# Minibinder mutations against a Halopelagius DUF4760 protein

Target, a DUF4760 domain-containing protein from Halopelagius (possibly one domain of it): MFDIQPTLMGSLLTASASLFGALVGAIVPQQIRVRNRRKNLRLALRSEINQIFLHELHVDVLAEFTEAGNLSQLLPTAVYHANAGQIGQLSSDEIEAIVTVYSKIDSITLYFERTSHEELSWEYLDKFSADFEEAHSKAIAEIDKRL

Starting minibinder, 94 residues: MRREITLDEALESAERMSRILRRSDRQGFSPQGKEVVHQALVILLRRIQRKMRRDNPDVPEIDIDSLNMEEALEVHRAYRRALRRERRRERRRR

Here is the predicted structure of the unmutated complex.
């Protein structure tokens, strides 16, 4: 009885320390993996969005790309579509800004699919370019705040 | 009906494309992304050459579509230098 009391206290302390170590050892690596996945997703999306320079093109150049059938080369979306199920891991402001960029890409793609070159509205294209610049800048800024 | 791109507009857009192309490796552009910027620059240089030759037939006609990325950047710089020299000469005549 007497020797069991000190041994029981030591066993409880050892068990408590072992349980704490196991919990920390499981939780910390998981939190690092989640943070790294978010960081990698942010870097991948930033890189794709950064390669979309539609707002930097004169509308006359943009129209020449569409005549040549090269519009998809201006508008890479593969990273966004491959990661659509994971976008929800980002902050709500990032999600809104990123989705807005890719929604505008879909809109301009559809516009060029439905509109012949001679029927293009240059007023629409100028407004689209300005609106896209705003959306593009917002998305890069929201991502950069969190990298 | 939209008016044709002006020489100054084409030069400004070509400067933006050249800046993007020069920074592209640092900014992590893929080879496809760099090629798109290169194609945009080639389109603009073609327009600039046409406009410069309209005003001065002594401007050489080069095959803009055959330029690689480094050649396109060099041609853009050459056009900018030539136009700055011509503008200085015009001011001296006044």
């Amino acid at each position: 009885m007497f020797d069991i009391q000190p041994t029981l206290m030591g066993s409880l302390l050892t068990a408590s320390a072992s349980l704490f170590g196991a919990l920390v050892g499981a939780i910390v690596p998981q939190q690092i993996r989640v943070r790294n996945r978010r960081k990698n997703l942010r870097l991948a999306l930033r890189s794709e969005i950064n390669q979309i320079f539609l707002h930097e093109l004169h509308v006359d150049v943009l129209a020449e790309f569409t005549e040549a059938g090269n519009l998809s080369q201006l508008l890479p979306t593969a990273v966004y579509h491959a990661n659509a199920g994971q976008i929800g891991q980002l902050s709500s402001d990032e999600i809104e800004a990123i989705v807005t960029v890719y929604s505008k890409i879909d809109s301009i793609t559809l516009y060029f699919e439905r509109t012949s070159h001679e029927e293009l509205s240059w007023e629409y294209l100028d407004k689209f370019s300005a609106d896209f610049e705003e959306a593009h800048s917002k998305a890069i800024a929201e991502i950069d705040k969190r990298l | 009906m939209r008016r044709e791109i002006t020489l100054d507009e084409a030069l400004e857009s070509a400067e933006r494309m050249s800046r993007i192309l020069r920074r592209s490796d640092r900014q992590g552009f893929s080879p496809q992304g760099k090629e798109v910027v290169h194609q945009a620059l080639v389109i603009l240089l073609r327009r600039i050459q046409r406009k410069m030759r309209r005003d001065n037939p002594d401007v050489p006609e080069i095959d803009i579509d055959s330029l690689n990325m480094e050649e396109a950047l060099e041609v853009h710089r050459a056009y900018r230098r030539a136009l700055r020299r011509e503008r200085r000469r015009e001011r001296r005549r006044r």

The site is largely helical. It combines the target's nonpolar Phe53, Val61, Phe65 and Leu74 with its acidic Glu56, Asp60 and Glu64, with Gln51, His58 and Trp122 also taking part. The binder meets it with its first two helices, the loop between them and its N-terminal segment.

All structures and binding effects here are model predictions, not experimental measurements. Each candidate is made from, and compared with, the best design so far, called the incumbent.

## Leu44Gly

Leu44Gly is expected to be a weaker binder than the starting design. Leu44, in the binder's second helix, rests against target Val61. Glycine removes that side chain and tends to destabilize helices, but the candidate has no reliable pose to confirm either cause.

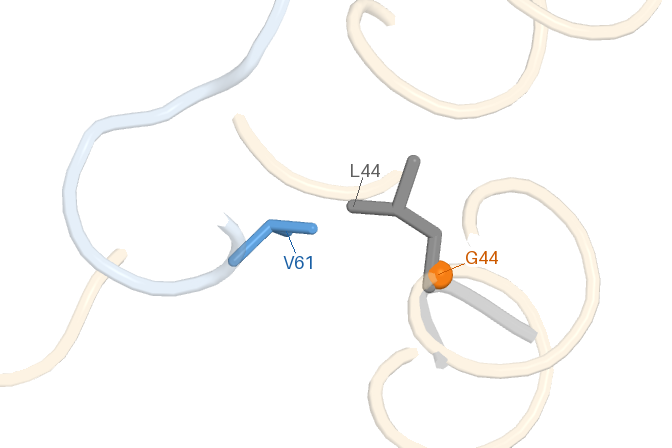
Leu44Gly laid onto the incumbent's pose near target Val61, with the old side chain gray, the new residue orange and target residues blue. Each close-up shows one of several predicted models, with close polar atoms joined by dashes; the discussion ignores those that don't recur across predictions.

## Leu44Phe

Leu44Phe comes out behind in the prediction. Its placement on the target is also uncertain. Phenylalanine is hydrophobic like leucine, so its rigid ring may simply be the wrong shape for the space beside target Val61.

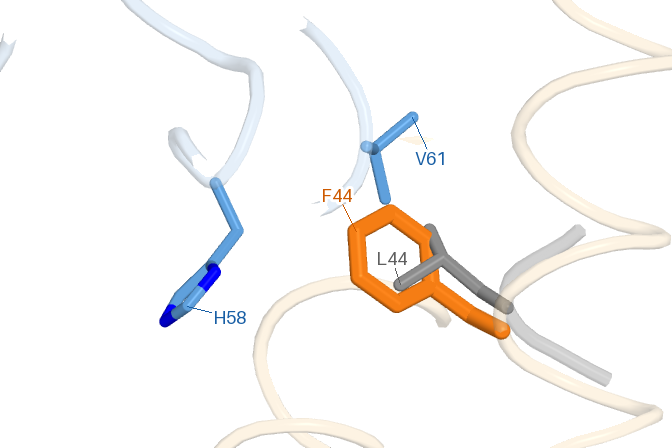
Leu44Phe with target His58 and Val61.

## Arg2Tyr, Gly28His and Phe29Gln

Together, Arg2Tyr, Gly28His and Phe29Gln are about level by the score, and the incumbent stays. Near the N-terminus, Tyr2 keeps arginine's contact with target Trp122, reaches His117 and hydrogen-bonds to Asp60. In the loop between the helices, His28 loses glycine's faint contacts, while Gln29 holds target Phe53 but not Gln51. Binder Val36 and Ala40 also lose some packing, so gains and losses may cancel.

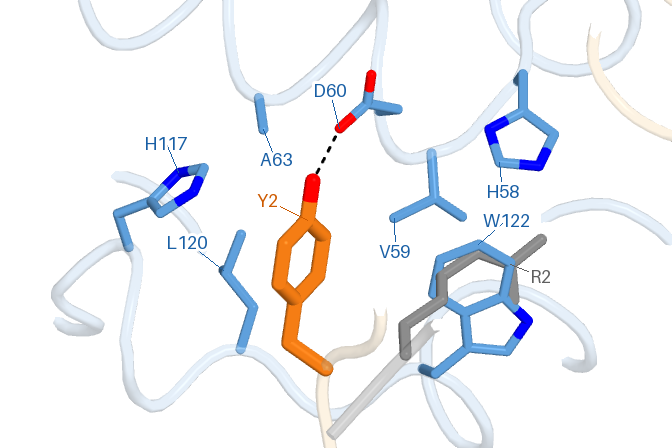
Arg2Tyr among target residues including Asp60, His117 and Trp122.

## Ile5Tyr

Ile5Tyr is inferior by the score. Ile5, in the N-terminal loop, lies against target His58. The tyrosine candidate cannot be placed with confidence, so a poor fit of the larger ring is only an inference.

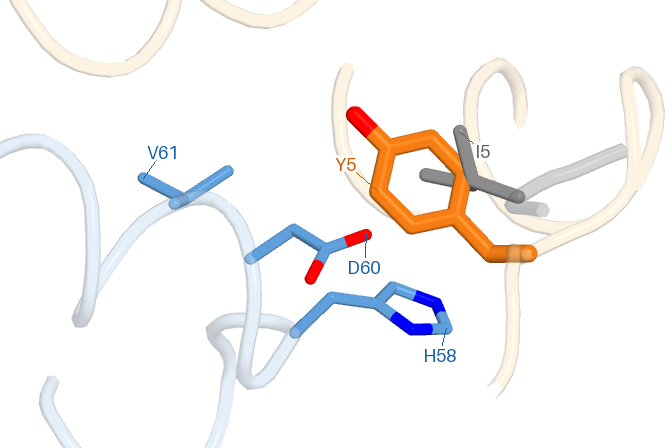
Ile5Tyr with target His58, Asp60 and Val61.

## Leu44Ala

With Leu44Ala, a weaker binder is expected, again without a dependable pose. Alanine favors helices, so glycine's flexibility is unlikely to be the whole story here. The three substitutions suggest that leucine's size and shape suit target Val61.

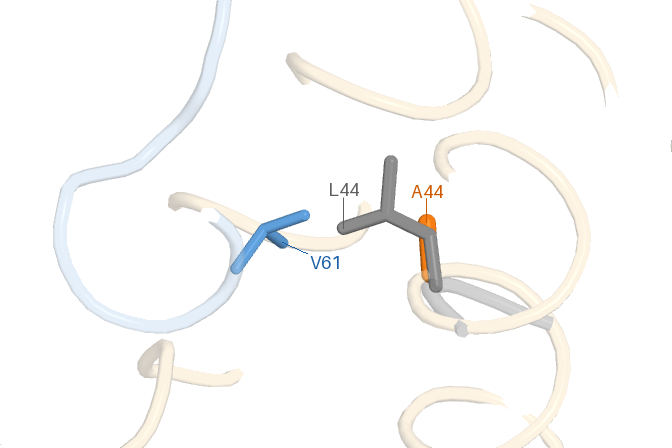
Leu44Ala laid onto the incumbent's pose near target Val61.

## Val36Thr

Val36Thr comes out ahead in the prediction and becomes the incumbent. In the second helix, threonine preserves valine's packing against target Phe53, Phe65, Gln73 and Leu74, and binder Gly28 gains a backbone hydrogen bond to target Ser47. Exchanging a methyl for a hydroxyl may suit this partly polar spot, though the residue's own contacts do not explain the gain.

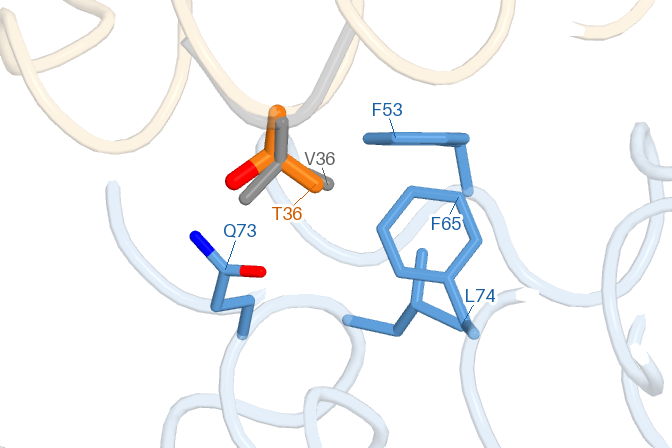
Val36Thr with target Phe53, Phe65, Gln73 and Leu74.

## Ile5Pro

The prediction puts Ile5Pro behind. Proline touches target His58 and Asp60, as isoleucine does in the incumbent. Farther away, binder Gln39 gains packing on target Phe65, but Gly28 loses its bond to target Ser47 and Phe29 leaves target Asn50. Proline's constrained backbone may alter how the binder settles.

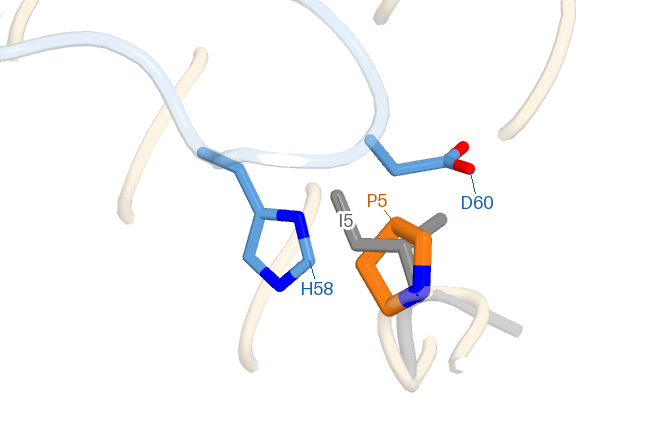
Ile5Pro with target His58 and Asp60.

## Ile20Arg

Ile20Arg is expected to be a stronger binder and is carried forward. Isoleucine, in the first helix, packs against target Phe53 and Glu56. Arginine keeps the Phe53 contact, forms a salt bridge with Glu56 and hydrogen-bonds to target Asn50, including its backbone. A long aliphatic stem with a charged tip plausibly serves both the ring and its polar neighbors.

Elsewhere, binder Ile5 gains a backbone hydrogen bond to target Asp60 and Gln27 bonds to target Asn50, while Arg16 gives up its own salt bridge to target Glu56.

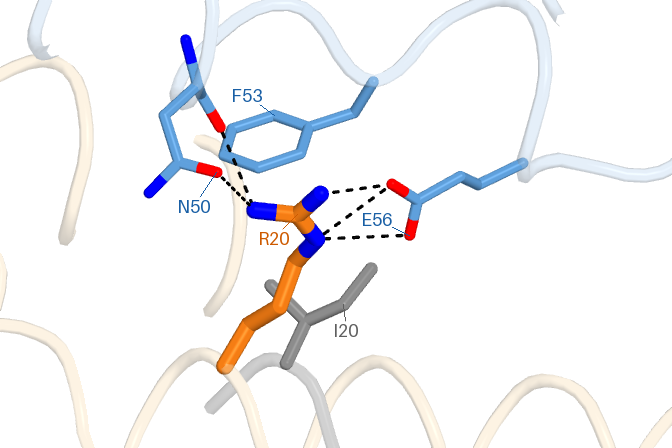
Ile20Arg with target Asn50, Phe53 and Glu56.

## Phe29Met

By the score, Phe29Met is inferior. The loop's phenylalanine lies on target Gln51 and Phe53, whereas methionine finds no lasting contact. Neighboring Gln27 and Gly28 lose their hydrogen bonds to the target, suggesting that contact at position 29 helps seat the loop.

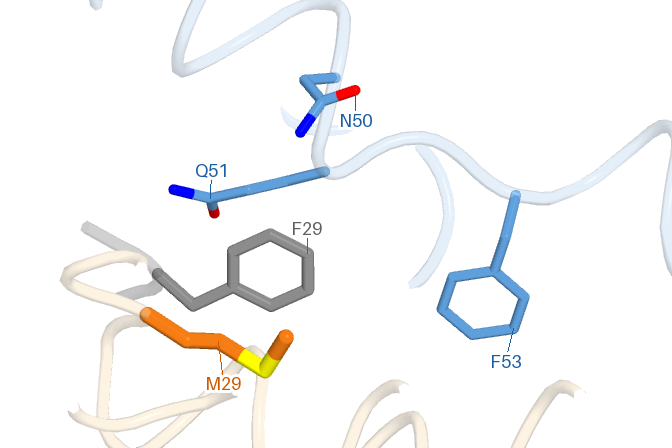
Phe29Met with target Asn50, Gln51 and Phe53.

## Arg2Glu, Val37Phe and Arg47Asn

Arg2Glu, Val37Phe and Arg47Asn together come out far behind in the prediction. Arg2 packs against target Val59, Ala63 and Trp122, but glutamate only grazes Trp122. In the second helix, the bulkier Phe37 adds target Gln51 to valine's Phe53 contact, and Asn47 trades salt bridges with target Asp60 and Glu64 for a hydrogen bond to Asp60. The binder also shifts position. Lost positive charge near an acidic surface and added bulk are both plausible causes, and this candidate cannot separate them.

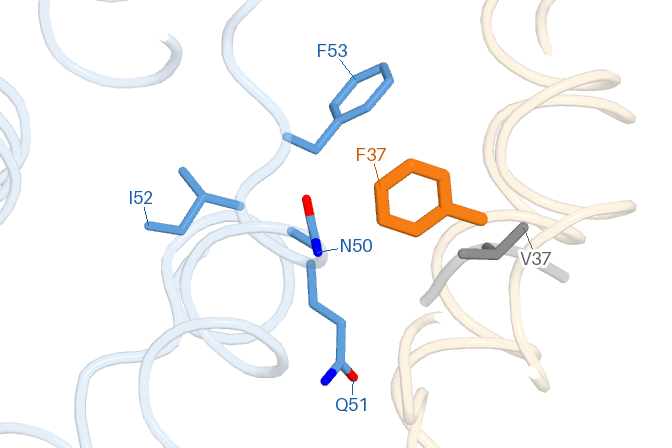
Val37Phe with target Asn50, Gln51, Ile52 and Phe53.

## Glu4His, Phe29Arg and Arg47Lys

The combination of Glu4His, Phe29Arg and Arg47Lys is expected to be a weaker binder. Position 4 only brushes target His58 and Asp60 before and after, and Lys47 retains the salt bridges to target Asp60 and Glu64. Arg29 loses phenylalanine's packing, and nearby Gln27 and Ser30 each lose a hydrogen bond to the target. The resemblance to Phe29Met points to the loop, without proving it responsible.

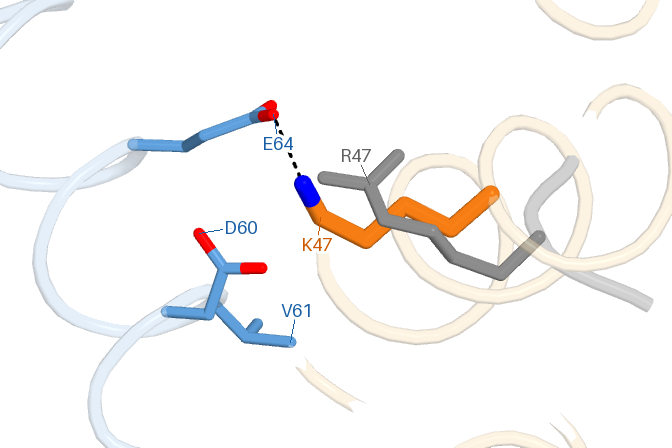
Arg47Lys with target Asp60, Val61 and Glu64.

## Arg46Asn

Arg46Asn falls behind in the prediction. From the second helix, arginine forms a salt bridge with target Glu64, while the shorter, neutral asparagine makes no stable contact. Losing that charge pair is the likely cost.

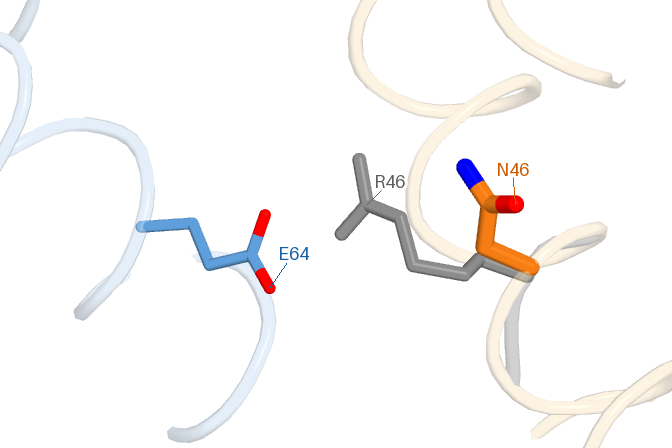
Arg46Asn with target Glu64.

## Gly33Gln

Gly33Gln is far inferior by the score. Glycine, in the second helix, only skims target Gln51 and Phe53. Glutamine packs against Gln51 and hydrogen-bonds to it, but binder Ile5 loses its hold on target Asp60, and Arg16 its bond to the backbone of target Glu56. A side chain here may pry the partners out of register, outweighing its new contacts.

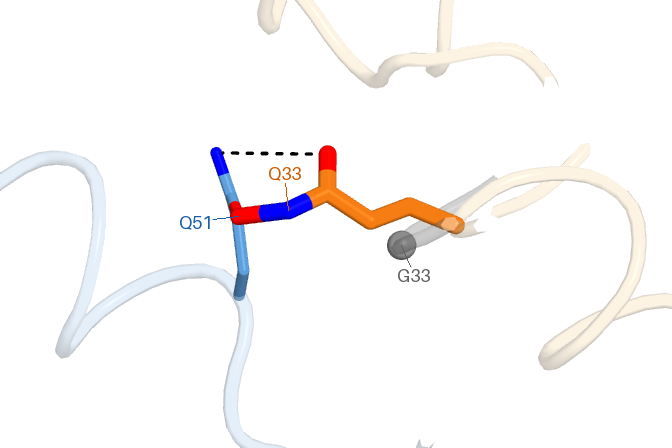
Gly33Gln with target Gln51.

## Met1Pro, Glu35Gln and Arg47Lys

Met1Pro, Glu35Gln and Arg47Lys are jointly superior by the score, and all three enter the incumbent. Pro1 lightly touches target Trp122, where methionine has no steady contact. Position 35, in the second helix, stays off the target, though removing its negative charge could help near an acidic site. Lys47 keeps arginine's salt bridges with target Asp60 and Glu64 and also packs against them.

Binder Arg16 regains its salt bridge to target Glu56 and Ala40 picks up target Phe53, while Thr36 leaves target Phe65. No single mutation can be credited, especially as Arg47Lys also appears in an earlier candidate that falls behind.

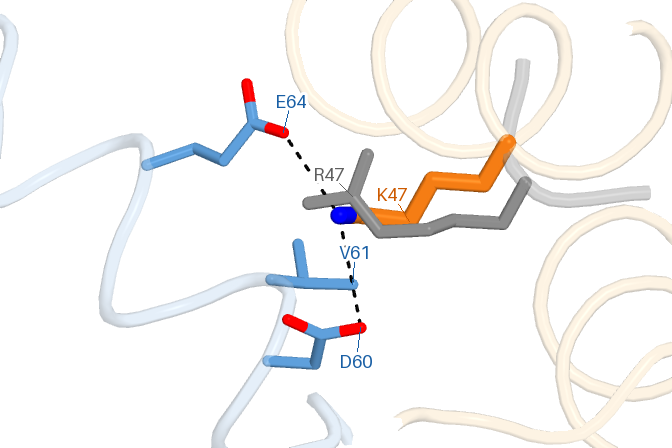
Arg47Lys with target Asp60, Val61 and Glu64.

## Ile5Leu

Ile5Leu is expected to bind about equally well, so isoleucine stays. Leucine preserves the packing on target His58 and Asp60 and the backbone hydrogen bond to Asp60, with some reshuffling at binder Arg2 and Arg3. Alongside tyrosine and proline, this suggests a preference for a medium aliphatic side chain on an unconstrained backbone.

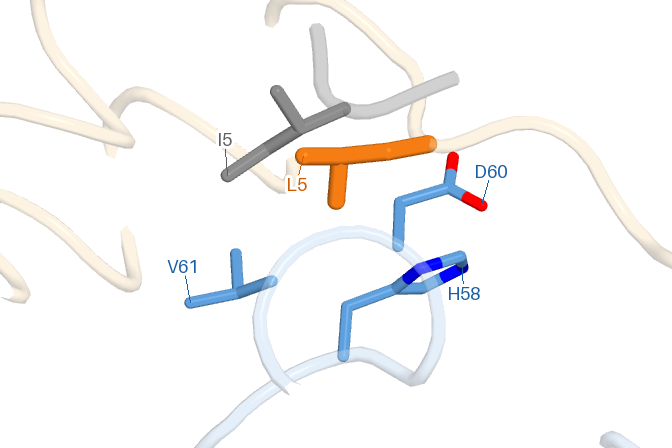
Ile5Leu with target His58, Asp60 and Val61.

## Ala40Gly

Ala40Gly comes out behind in the prediction. Alanine's methyl, in the second helix, meets target Phe53 and Phe65, whereas glycine hardly reaches Phe65. Binder Arg16, Met17 and Gly28 lose contacts too. The methyl probably fills a small gap between the rings and may steady the helix.

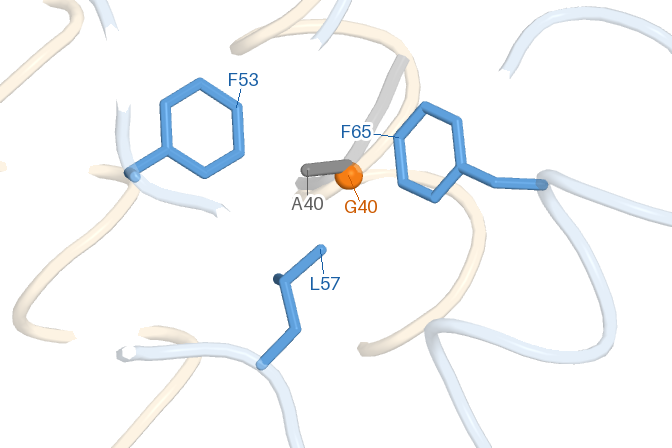
Ala40Gly with target Phe53, Leu57 and Phe65.

## The final design

The best design carries Met1Pro, Ile20Arg, Glu35Gln, Val36Thr and Arg47Lys. It is expected to be a much stronger binder than the start, and its interface is predicted with confidence. In this model, the binder's Thr36 also hydrogen-bonds to the backbone of target Gln73.

Final sequence: PRREITLDEALESAERMSRRLRRSDRQGFSPQGKQTVHQALVILLRKIQRKMRRDNPDVPEIDIDSLNMEEALEVHRAYRRALRRERRRERRRR

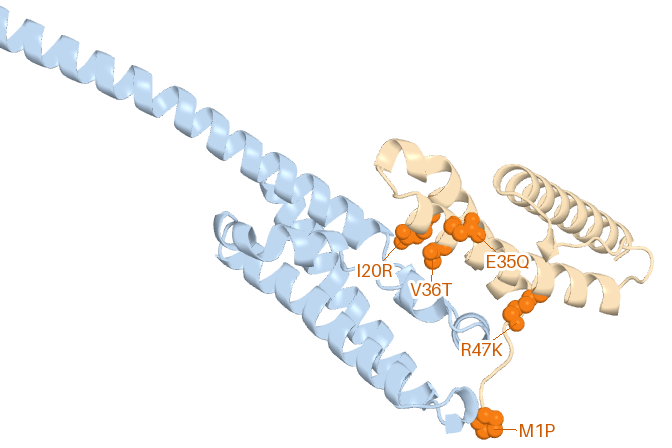
The final complex, with the target pale blue, the binder pale orange and side chains that differ from the start as orange spheres.

## What this target wants

The predictions favor closely fitted packing on the target's nonpolar residues: binder Leu44 against Val61, Ala40 between Phe53 and Phe65, and Thr36 beside Phe53, Gln73 and Leu74. Binder Met17, Val37 and Ile43 add to this surface, though none is tested alone. In the loops, the predictions favor Phe29 against target Gln51, and isoleucine or leucine at position 5 against target His58 and Asp60.

They also favor long, positive side chains facing the target's acids: Arg20 at Glu56, Arg46 at Glu64, and lysine or arginine at position 47 for Asp60 and Glu64.

The changes they disfavor are shrinking or enlarging Leu44, removing Ala40's methyl, placing a long side chain at Gly33, putting tyrosine or proline at position 5, detaching position 29 from the target, and giving up the salt bridge at Arg46.